# Nanobody mutations on a loop of Archease

The nanobody covers a patch of Archease from Acidobacteriota made up of the end of a helix and a long loop, where exposed backbone runs between hydrophobic and charged side chains.

Target sequence: MRRLLDHTADLRAEIEAPDLDALHAEAAALVRETLVGDSPVAGRVERRLAREGEDDAERFFRFVRELVYLFDAEGFLPSSARIEGDEVVVAGERFEPARHVAERQVKALTRHRFRFESGPGGARAELVFDL

Starting nanobody: QVQLQESGGGLVQAGGSLRLSCAASGRTESLAFIGWFRQAPGKEREFVTAIMWAGVFTNYADSVKGRFTISRDNAKNTAYLQMNSLKPEDTAVYYCAGQGFRAGAKGGDLWYWGQGTQVTVSS

Predicted structure:
């Protein structure tokens, strides 16, 4: 006899945008919505995140992973994002329990079923968060 | 369904220290944050501090930064508030508070509250 006592559901999401810059904005919105749902998030501060990786797919993956980390480490909630050269500029604010409602726990961005495409016809990604 | 049990309040001289504890029980995996609010006589309840239940982020009200430190021991399901350099203005009832994840609440309560602990700081 075997039974599963506990298991965690992953969150799969697909985002798409006209270009790579707009895809970063969609990723920031996805992370925000996953963390705090429809809680309003103001652009009170900016963070500049280095675009690190061997190609656009790896740089995008690391960007989304960094947003998840910043919430865990500093309570940072993104309101917007744009590419500026070799950085992504992310506006947002810190989580405040009196103003924001936590929606879901996000443990990590996983590489499982990560997909990324970018070209003249647009940009798109499939992301899986471990909850 | 999370229950919060507080302890550690009391009377202390200005400049002194106190440590508050808040033990959580029940479905603690549903907690996003645990922390404290306080309410002085004649004033609104105000945020003091919170810590992520399953993370490291802490948030402090400006009035307590540098003097108060929140921590947690998840093996004991307990949060601690170390209050140093206490001032008469810190006199209040301190309420342990927890916020649950909305996705896990299924329409239930998002906030859990302890009974409150009096902290009185004399000059």
């Amino acid at each position: 006899m075997r039974r599963l006592l506990d298991h965690t559901a992953d969150l799969r999401a697909e985002i798409e945008a006209p270009d790579l810059d707009a895809l970063h904005a969609e990723a920031a919105a996805l992370v925000r919505e996953t963390l705090v749902g429809d809680s309003p998030v103001a652009g009170r501060v900016e963070r500049r995140l280095a675009r690190e990786g061997e190609d656009d797919a790896e740089r995008f993956f690391r960007f989304v992973r960094e947003l998840v980390y910043l919430f865990d480490a500093e309570g940072f909630l993104p309101s917007s994002a744009r590419i500026e050269g070799d950085e992504v500029v992310v506006a947002g604010e810190r989580f405040e329990p009196a103003r924001h409602v936590a929606e879901r726990q996000v443990k990590a961005l996983t590489r499982h079923r990560f997909r990324f495409e970018s070209g003249p016809g647009g940009a798109r990604a499939e992301l899986v968060f471990d909850l | 369904q999370v229950q919060l049990q507080e302890s550690g309040g009391g009377l202390v001289q200005a400049g002194g220290s106190l440590r508050l504890s808040c033990a959580a029980s029940g479905r603690t995996e549903s907690l996003a944050f645990i922390g404290w609010f306080r309410q002085a006589p004649g004033k609104e309840r105000e945020f003091v501090t919170a810590i992520m239940w399953a993370g490291v982020f802490t948030n402090y009200a400006d009035s307590v930064k540098g003097r108060f430190t929140i921590s947690r021991d998840n093996a004991k399901n307990t949060a601690y508030l170390q209050m140093n350099s206490l001032k008469p203005e810190d006199t209040a009832v301190y309420y342990c508070a927890g916020q649950g994840f909305r996705a896990g609440a299924k329409g239930g309560d998002l906030w859990y509250w302890g009974q409150g602990t009096q902290v009185t700081v004399s000059s």

All structures and binding effects here are model predictions, not experimental findings. Numbering is sequential along each chain, without an antibody scheme, and residues belong to the binder unless identified as the target's.

## 1. Ala32 to Gly, Phe57 to Tyr, Phe101 to Ser

Ala32 in CDR1 grazes target Ala102. Phe57 in CDR2 lies against target Glu74, Gly75 and Arg94, with a backbone hydrogen bond to Asp72. Phe101 in CDR3 covers target Ala102 through Gln105. This mutant is predicted to stick far worse than the starting design, and no reliable pose emerges. Losing the ring at 101 may matter, but the mutations cannot be separated.

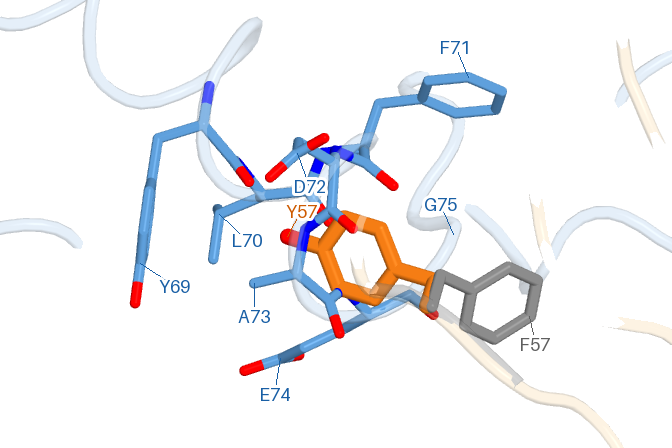
Phe57 to Tyr overlaid on the earlier pose near target Tyr69 through Gly75, with the old side chain gray, the new one orange and the target blue. Here and below, any dashes link polar atoms that lie close in one sampled model; the text counts only contacts that most of the models share.

## 2. Phe33 to Leu, Phe57 to Leu, Gly100 to Tyr

Phe33 in CDR1 touches target Phe71 and Phe95, Phe57 sits by the helix end, and Gly100 brushes target Ala102. The predicted effect on binding is about neutral, so the starting design stays. Leu33 meets target Phe95 and Pro97, Leu57 meets Gly75 and Phe95, and Tyr100 adds little. Rearranged hydrophobic packing seems to offset the lost contacts.

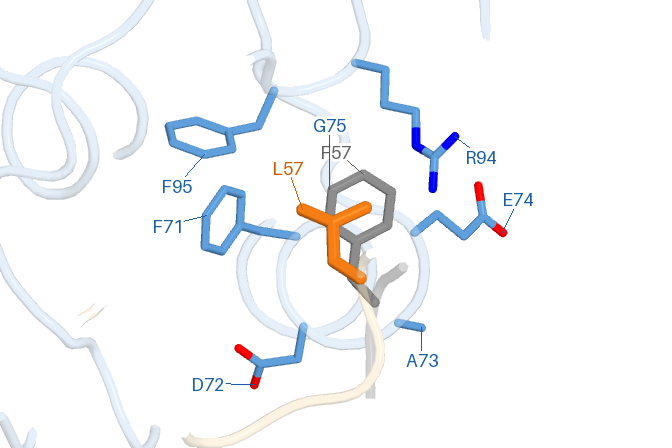
Phe57 to Leu beside target Phe71 through Gly75, Arg94 and Phe95.

## 3. Phe33 to Lys, Thr58 to Ser, Asn59 to Tyr, Ala103 to Pro

Phe33 contacts target aromatics, while Thr58 has no steady partner. Asn59 and Ala103 hydrogen-bond to the backbone of target Phe95 and Glu103, respectively. Predicted binding worsens sharply, leaving no dependable pose. Lysine puts charge on a hydrophobic patch and proline removes a backbone NH, either of which could contribute.

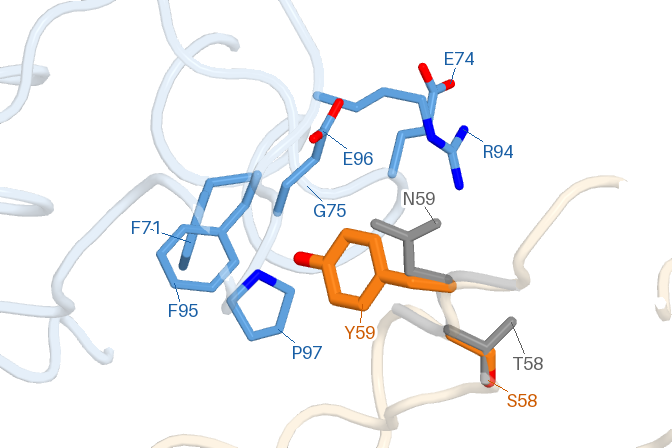
Asn59 to Tyr and Thr58 to Ser overlaid on the earlier pose near target Arg94 through Pro97.

## 4. Thr58 to Glu, Asn59 to Trp, Phe101 to Met

Thr58 is free of steady contacts, Asn59 bonds to target Phe95, and Phe101 covers target Ala102 through Gln105. Against the starting design, these mutations greatly lower predicted affinity. The complex cannot be placed confidently; bulk at 59 and the missing ring at 101 are both plausible causes.

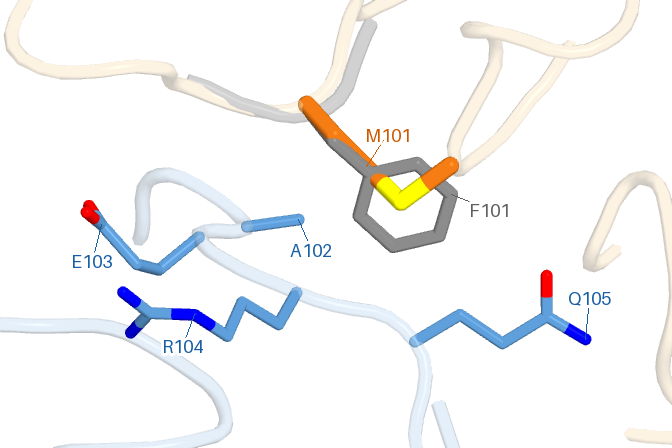
Phe101 to Met beside target Ala102 through Gln105.

## 5. Ala32 to Glu, Phe33 to Leu, Phe57 to Tyr, Thr58 to Val

Ala32 and Thr58 offer little contact, whereas Phe33 touches target Phe71 and Phe95, and Phe57 touches Glu74, Gly75 and Arg94. The mutant is expected to bind far worse than the starting design. With no trustworthy pose, contacts cannot explain why.

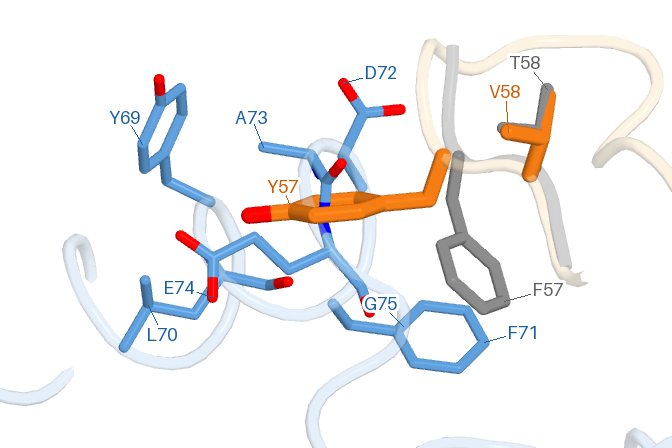
Phe57 to Tyr and Thr58 to Val overlaid on the earlier pose near target Tyr69 through Gly75.

## 6. Gln99 to Met, Phe101 to Tyr, Ala103 to Arg

In CDR3, Gln99 hydrogen-bonds to the backbone of target Pro97, His100 and Ala102. Phe101 covers target Ala102 through Gln105, and Ala103 touches Glu103 and Arg104. The predicted effect is favorable, making this the best design so far. Met99 trades hydrogen bonds for packing against target Phe95 and Pro97, and Tyr101 keeps the ring's contacts. Arg103 adds a salt bridge to target Glu103, which may help despite the like charge of target Arg104 nearby.

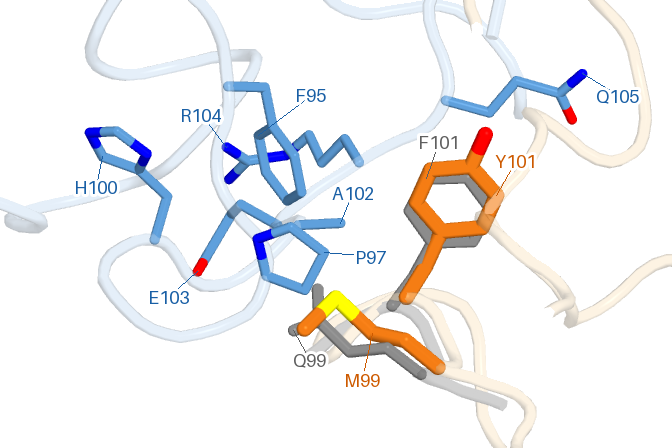
Phe101 to Tyr and Gln99 to Met along the target loop from Phe95 to Gln105.

## 7. Phe57 to Tyr

Phe57 rests on target Glu74, Gly75 and Arg94. Predicted binding improves, and the mutation is carried forward. Tyr57 keeps those contacts and adds packing and a hydrogen bond to target Phe95, probably through its hydroxyl reaching the backbone. Phe33 and Asn59 also gain contact with target Pro97. The losses in mutants 1 and 5 therefore likely reflect their other mutations or their different background.

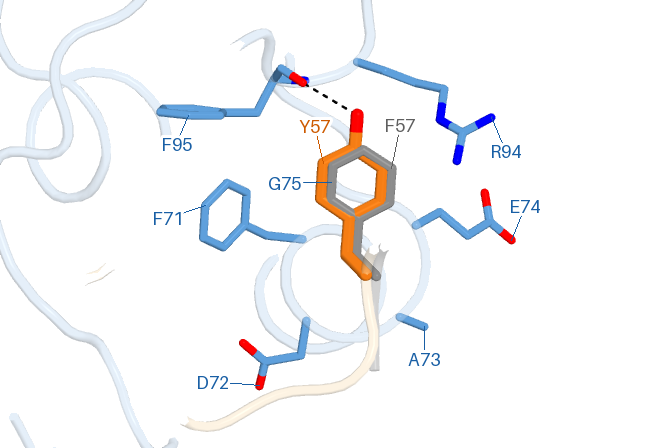
Phe57 to Tyr beside target Phe71 through Gly75, Arg94 and Phe95.

## 8. Phe33 to Trp, Arg102 to Pro, Arg103 to His

Phe33 touches target Phe95 and Pro97. Both arginines form salt bridges to target Glu103 and hydrogen-bond to the loop's backbone. Relative to the best design so far, predicted affinity falls steeply. Trp33 keeps its partners and His103 hydrogen-bonds to target Glu103, but both salt bridges and the backbone pairing at 102 and 103 disappear, a likely cause.

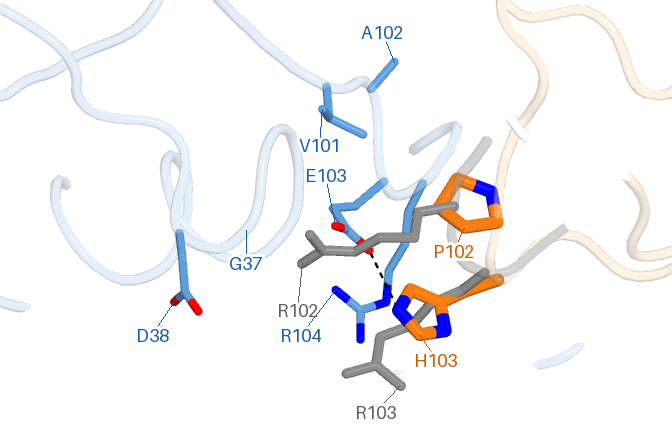
Arg102 to Pro and Arg103 to His near target Asp38 and Val101 through Arg104.

## 9. Val56 to Pro, Thr58 to Ala, Gly104 to Leu, Asp109 to Glu

Val56 grazes target Asp72 and Ala73, and Thr58 grazes Arg94; Gly104 and Asp109 have no steady partners. The mutant is predicted to stick better than the best design so far, and all four mutations are kept. Pro56 settles against target Ala73, while the other three make no lasting contact. Met99 gains target Ala102, and Arg102 adds a backbone bond to target Glu103. Better loop shape may be responsible, though no mutation is isolated.

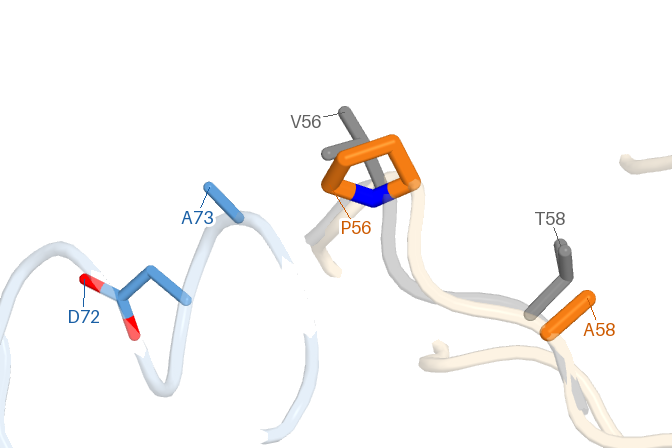
Val56 to Pro and Thr58 to Ala near target Asp72 and Ala73.

## 10. Pro56 to Arg, Tyr101 to Ile, Arg102 to Ala

Pro56 touches target Ala73, Tyr101 covers target Ala102 through Gln105, and Arg102 pairs with target Glu103. The computed effect on binding is strongly unfavorable, with no convincing pose. Removing a ring and a salt bridge together plausibly undermines CDR3's hold.

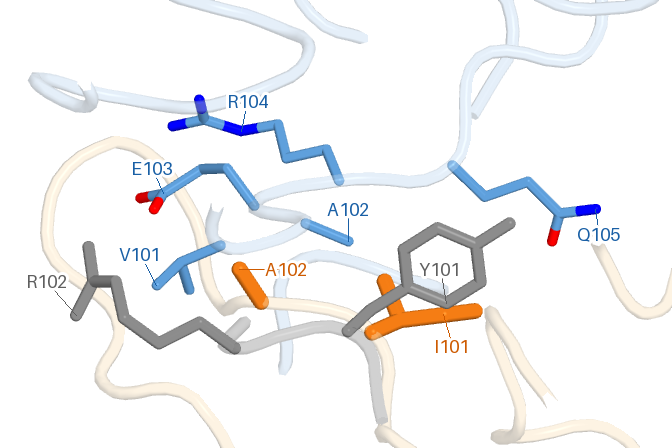
Tyr101 to Ile and Arg102 to Ala overlaid on the earlier pose near target Val101 through Gln105.

## 11. Tyr57 to Arg

Tyr57 spans target Glu74, Gly75, Arg94 and Phe95. Predicted binding worsens greatly, and the pose becomes uncertain. Arginine could pair with target Glu74, but it would also approach target Arg94 and replace hydrophobic packing. This site seems to prefer an uncharged side chain.

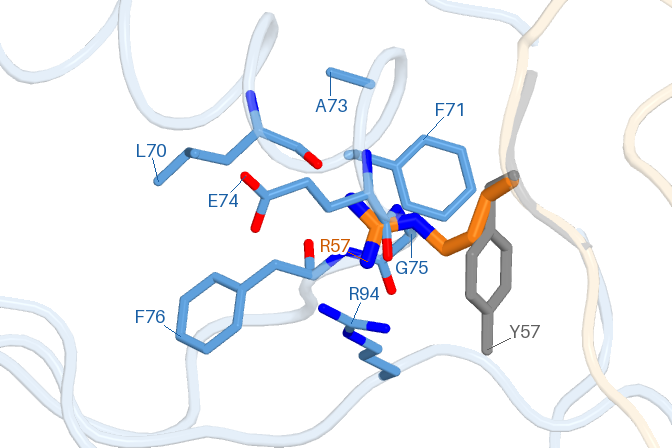
Tyr57 to Arg overlaid on the earlier pose near target Glu74, Gly75 and Arg94.

## 12. Met99 to Gln

Met99 contacts target Phe95, Pro97, Val101 and Ala102. The reversion keeps predicted affinity near that of the best design so far, which retains methionine. Gln99 restores its original backbone hydrogen bonds, apparently an even trade for packing. This suggests mutant 6 owes more to Tyr101, Arg103 or both.

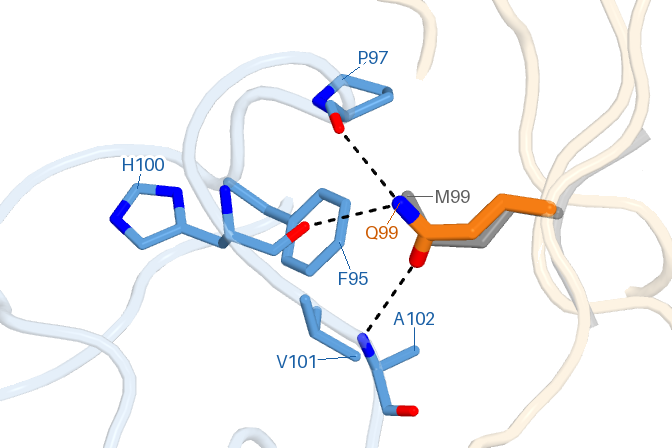
Met99 to Gln near target Phe95, Pro97 and His100 through Ala102.

## 13. Phe33 to Ile

Phe33 lies against target Phe95 and Pro97. The isoleucine mutant is expected to bind worse than the best design so far. Ile33 reaches only target Pro97, while Met52 loses target Asp72 and Asn59 loses target Pro97. Losing Phe95 may be the problem, since Leu33 touches both partners in the neutral mutant 2.

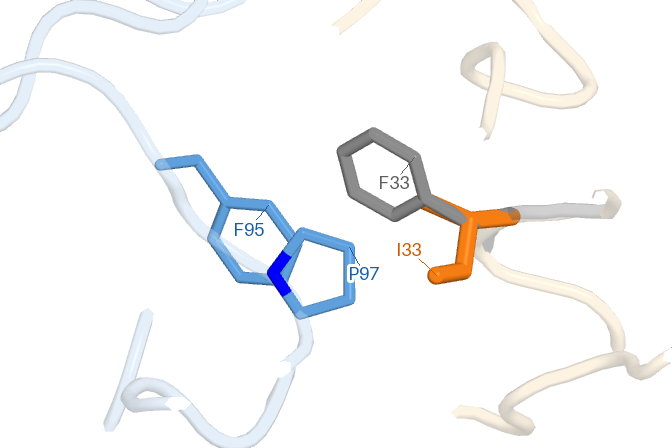
Phe33 to Ile beside target Phe95 and Pro97.

## 14. Ala54 to Gly, Gly55 to Tyr, Tyr57 to His, Asn59 to Tyr

Ala54 and Gly55 skim target Gln105 and Asp72, respectively; Tyr57 bonds to target Phe95, and Asn59 touches target Pro97. The predicted effect is strongly unfavorable. Tyr55 gains target Phe71, Asp72, Gln105 and a hydrogen bond to Val106, and Tyr59 adds Arg94 and Phe95. However, His57 keeps only target Glu74, and Met52, Pro56 and Met99 each lose a partner. The added bulk may displace more useful contacts.

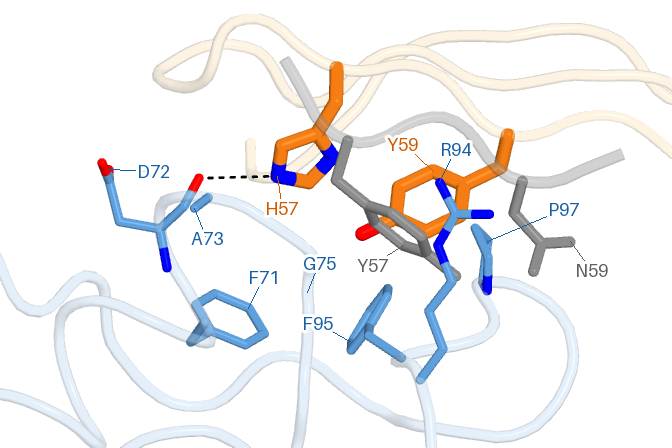
Tyr57 to His and Asn59 to Tyr near target Gly75, Arg94, Phe95 and Pro97.

## 15. Phe33 to Leu, Pro56 to Asn, Leu104 to Arg

Phe33 touches target Phe95 and Pro97, Pro56 touches target Ala73, and Leu104 has no steady partner. Predicted binding worsens markedly. Leu33 keeps only target Phe95, Asn56 exchanges its packing for a backbone bond to target Asp72, and Arg104 just grazes target Gln105. Lost packing may contribute, but these modest changes do not fully explain the drop.

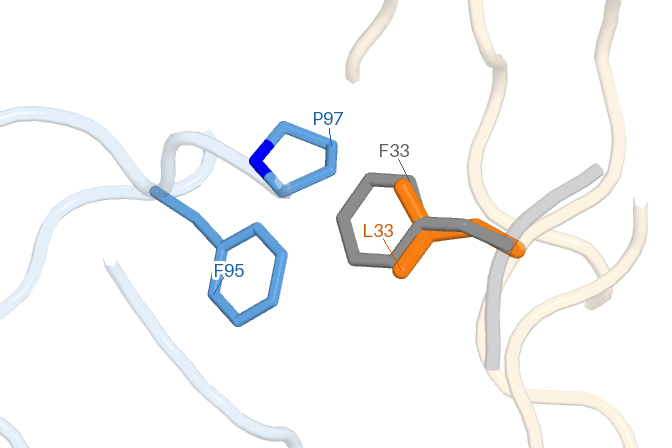
Phe33 to Leu beside target Phe95 and Pro97.

## What the target favors

The best design overall is mutant 9, which also carries the mutations of mutants 6 and 7. Its modelled interface is confident, and it is predicted to bind far better than the start.

Final sequence: QVQLQESGGGLVQAGGSLRLSCAASGRTESLAFIGWFRQAPGKEREFVTAIMWAGPYANYADSVKGRFTISRDNAKNTAYLQMNSLKPEDTAVYYCAGMGYRRLAKGGELWYWGQGTQVTVSS

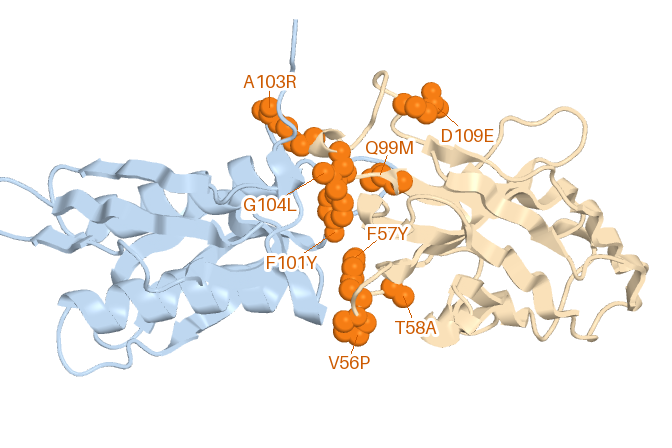
The final complex, with the target pale blue, the binder pale orange and side chains that differ from the start as orange spheres.

The predictions favor hydrophobic cover over target Phe95 and Pro97, with Phe33 reaching both and Phe47, Ala50 and Trp111 adding contact with Pro97. Position 99 accepts methionine or glutamine. By the helix end, they favor tyrosine at 57, which combines packing with a hydrogen bond to the target backbone, supported by Met52 and Pro56.

In CDR3, they favor an aromatic ring at 101 and arginines at 102 and 103 that pair with the target's backbone and its Glu103, although this evidence comes from combined mutations.

They disfavor arginine at 57 and isoleucine at 33, each tested alone. With less certainty, they also argue against large aromatics at 59, proline at 102 or 103, and losing the ring at 101.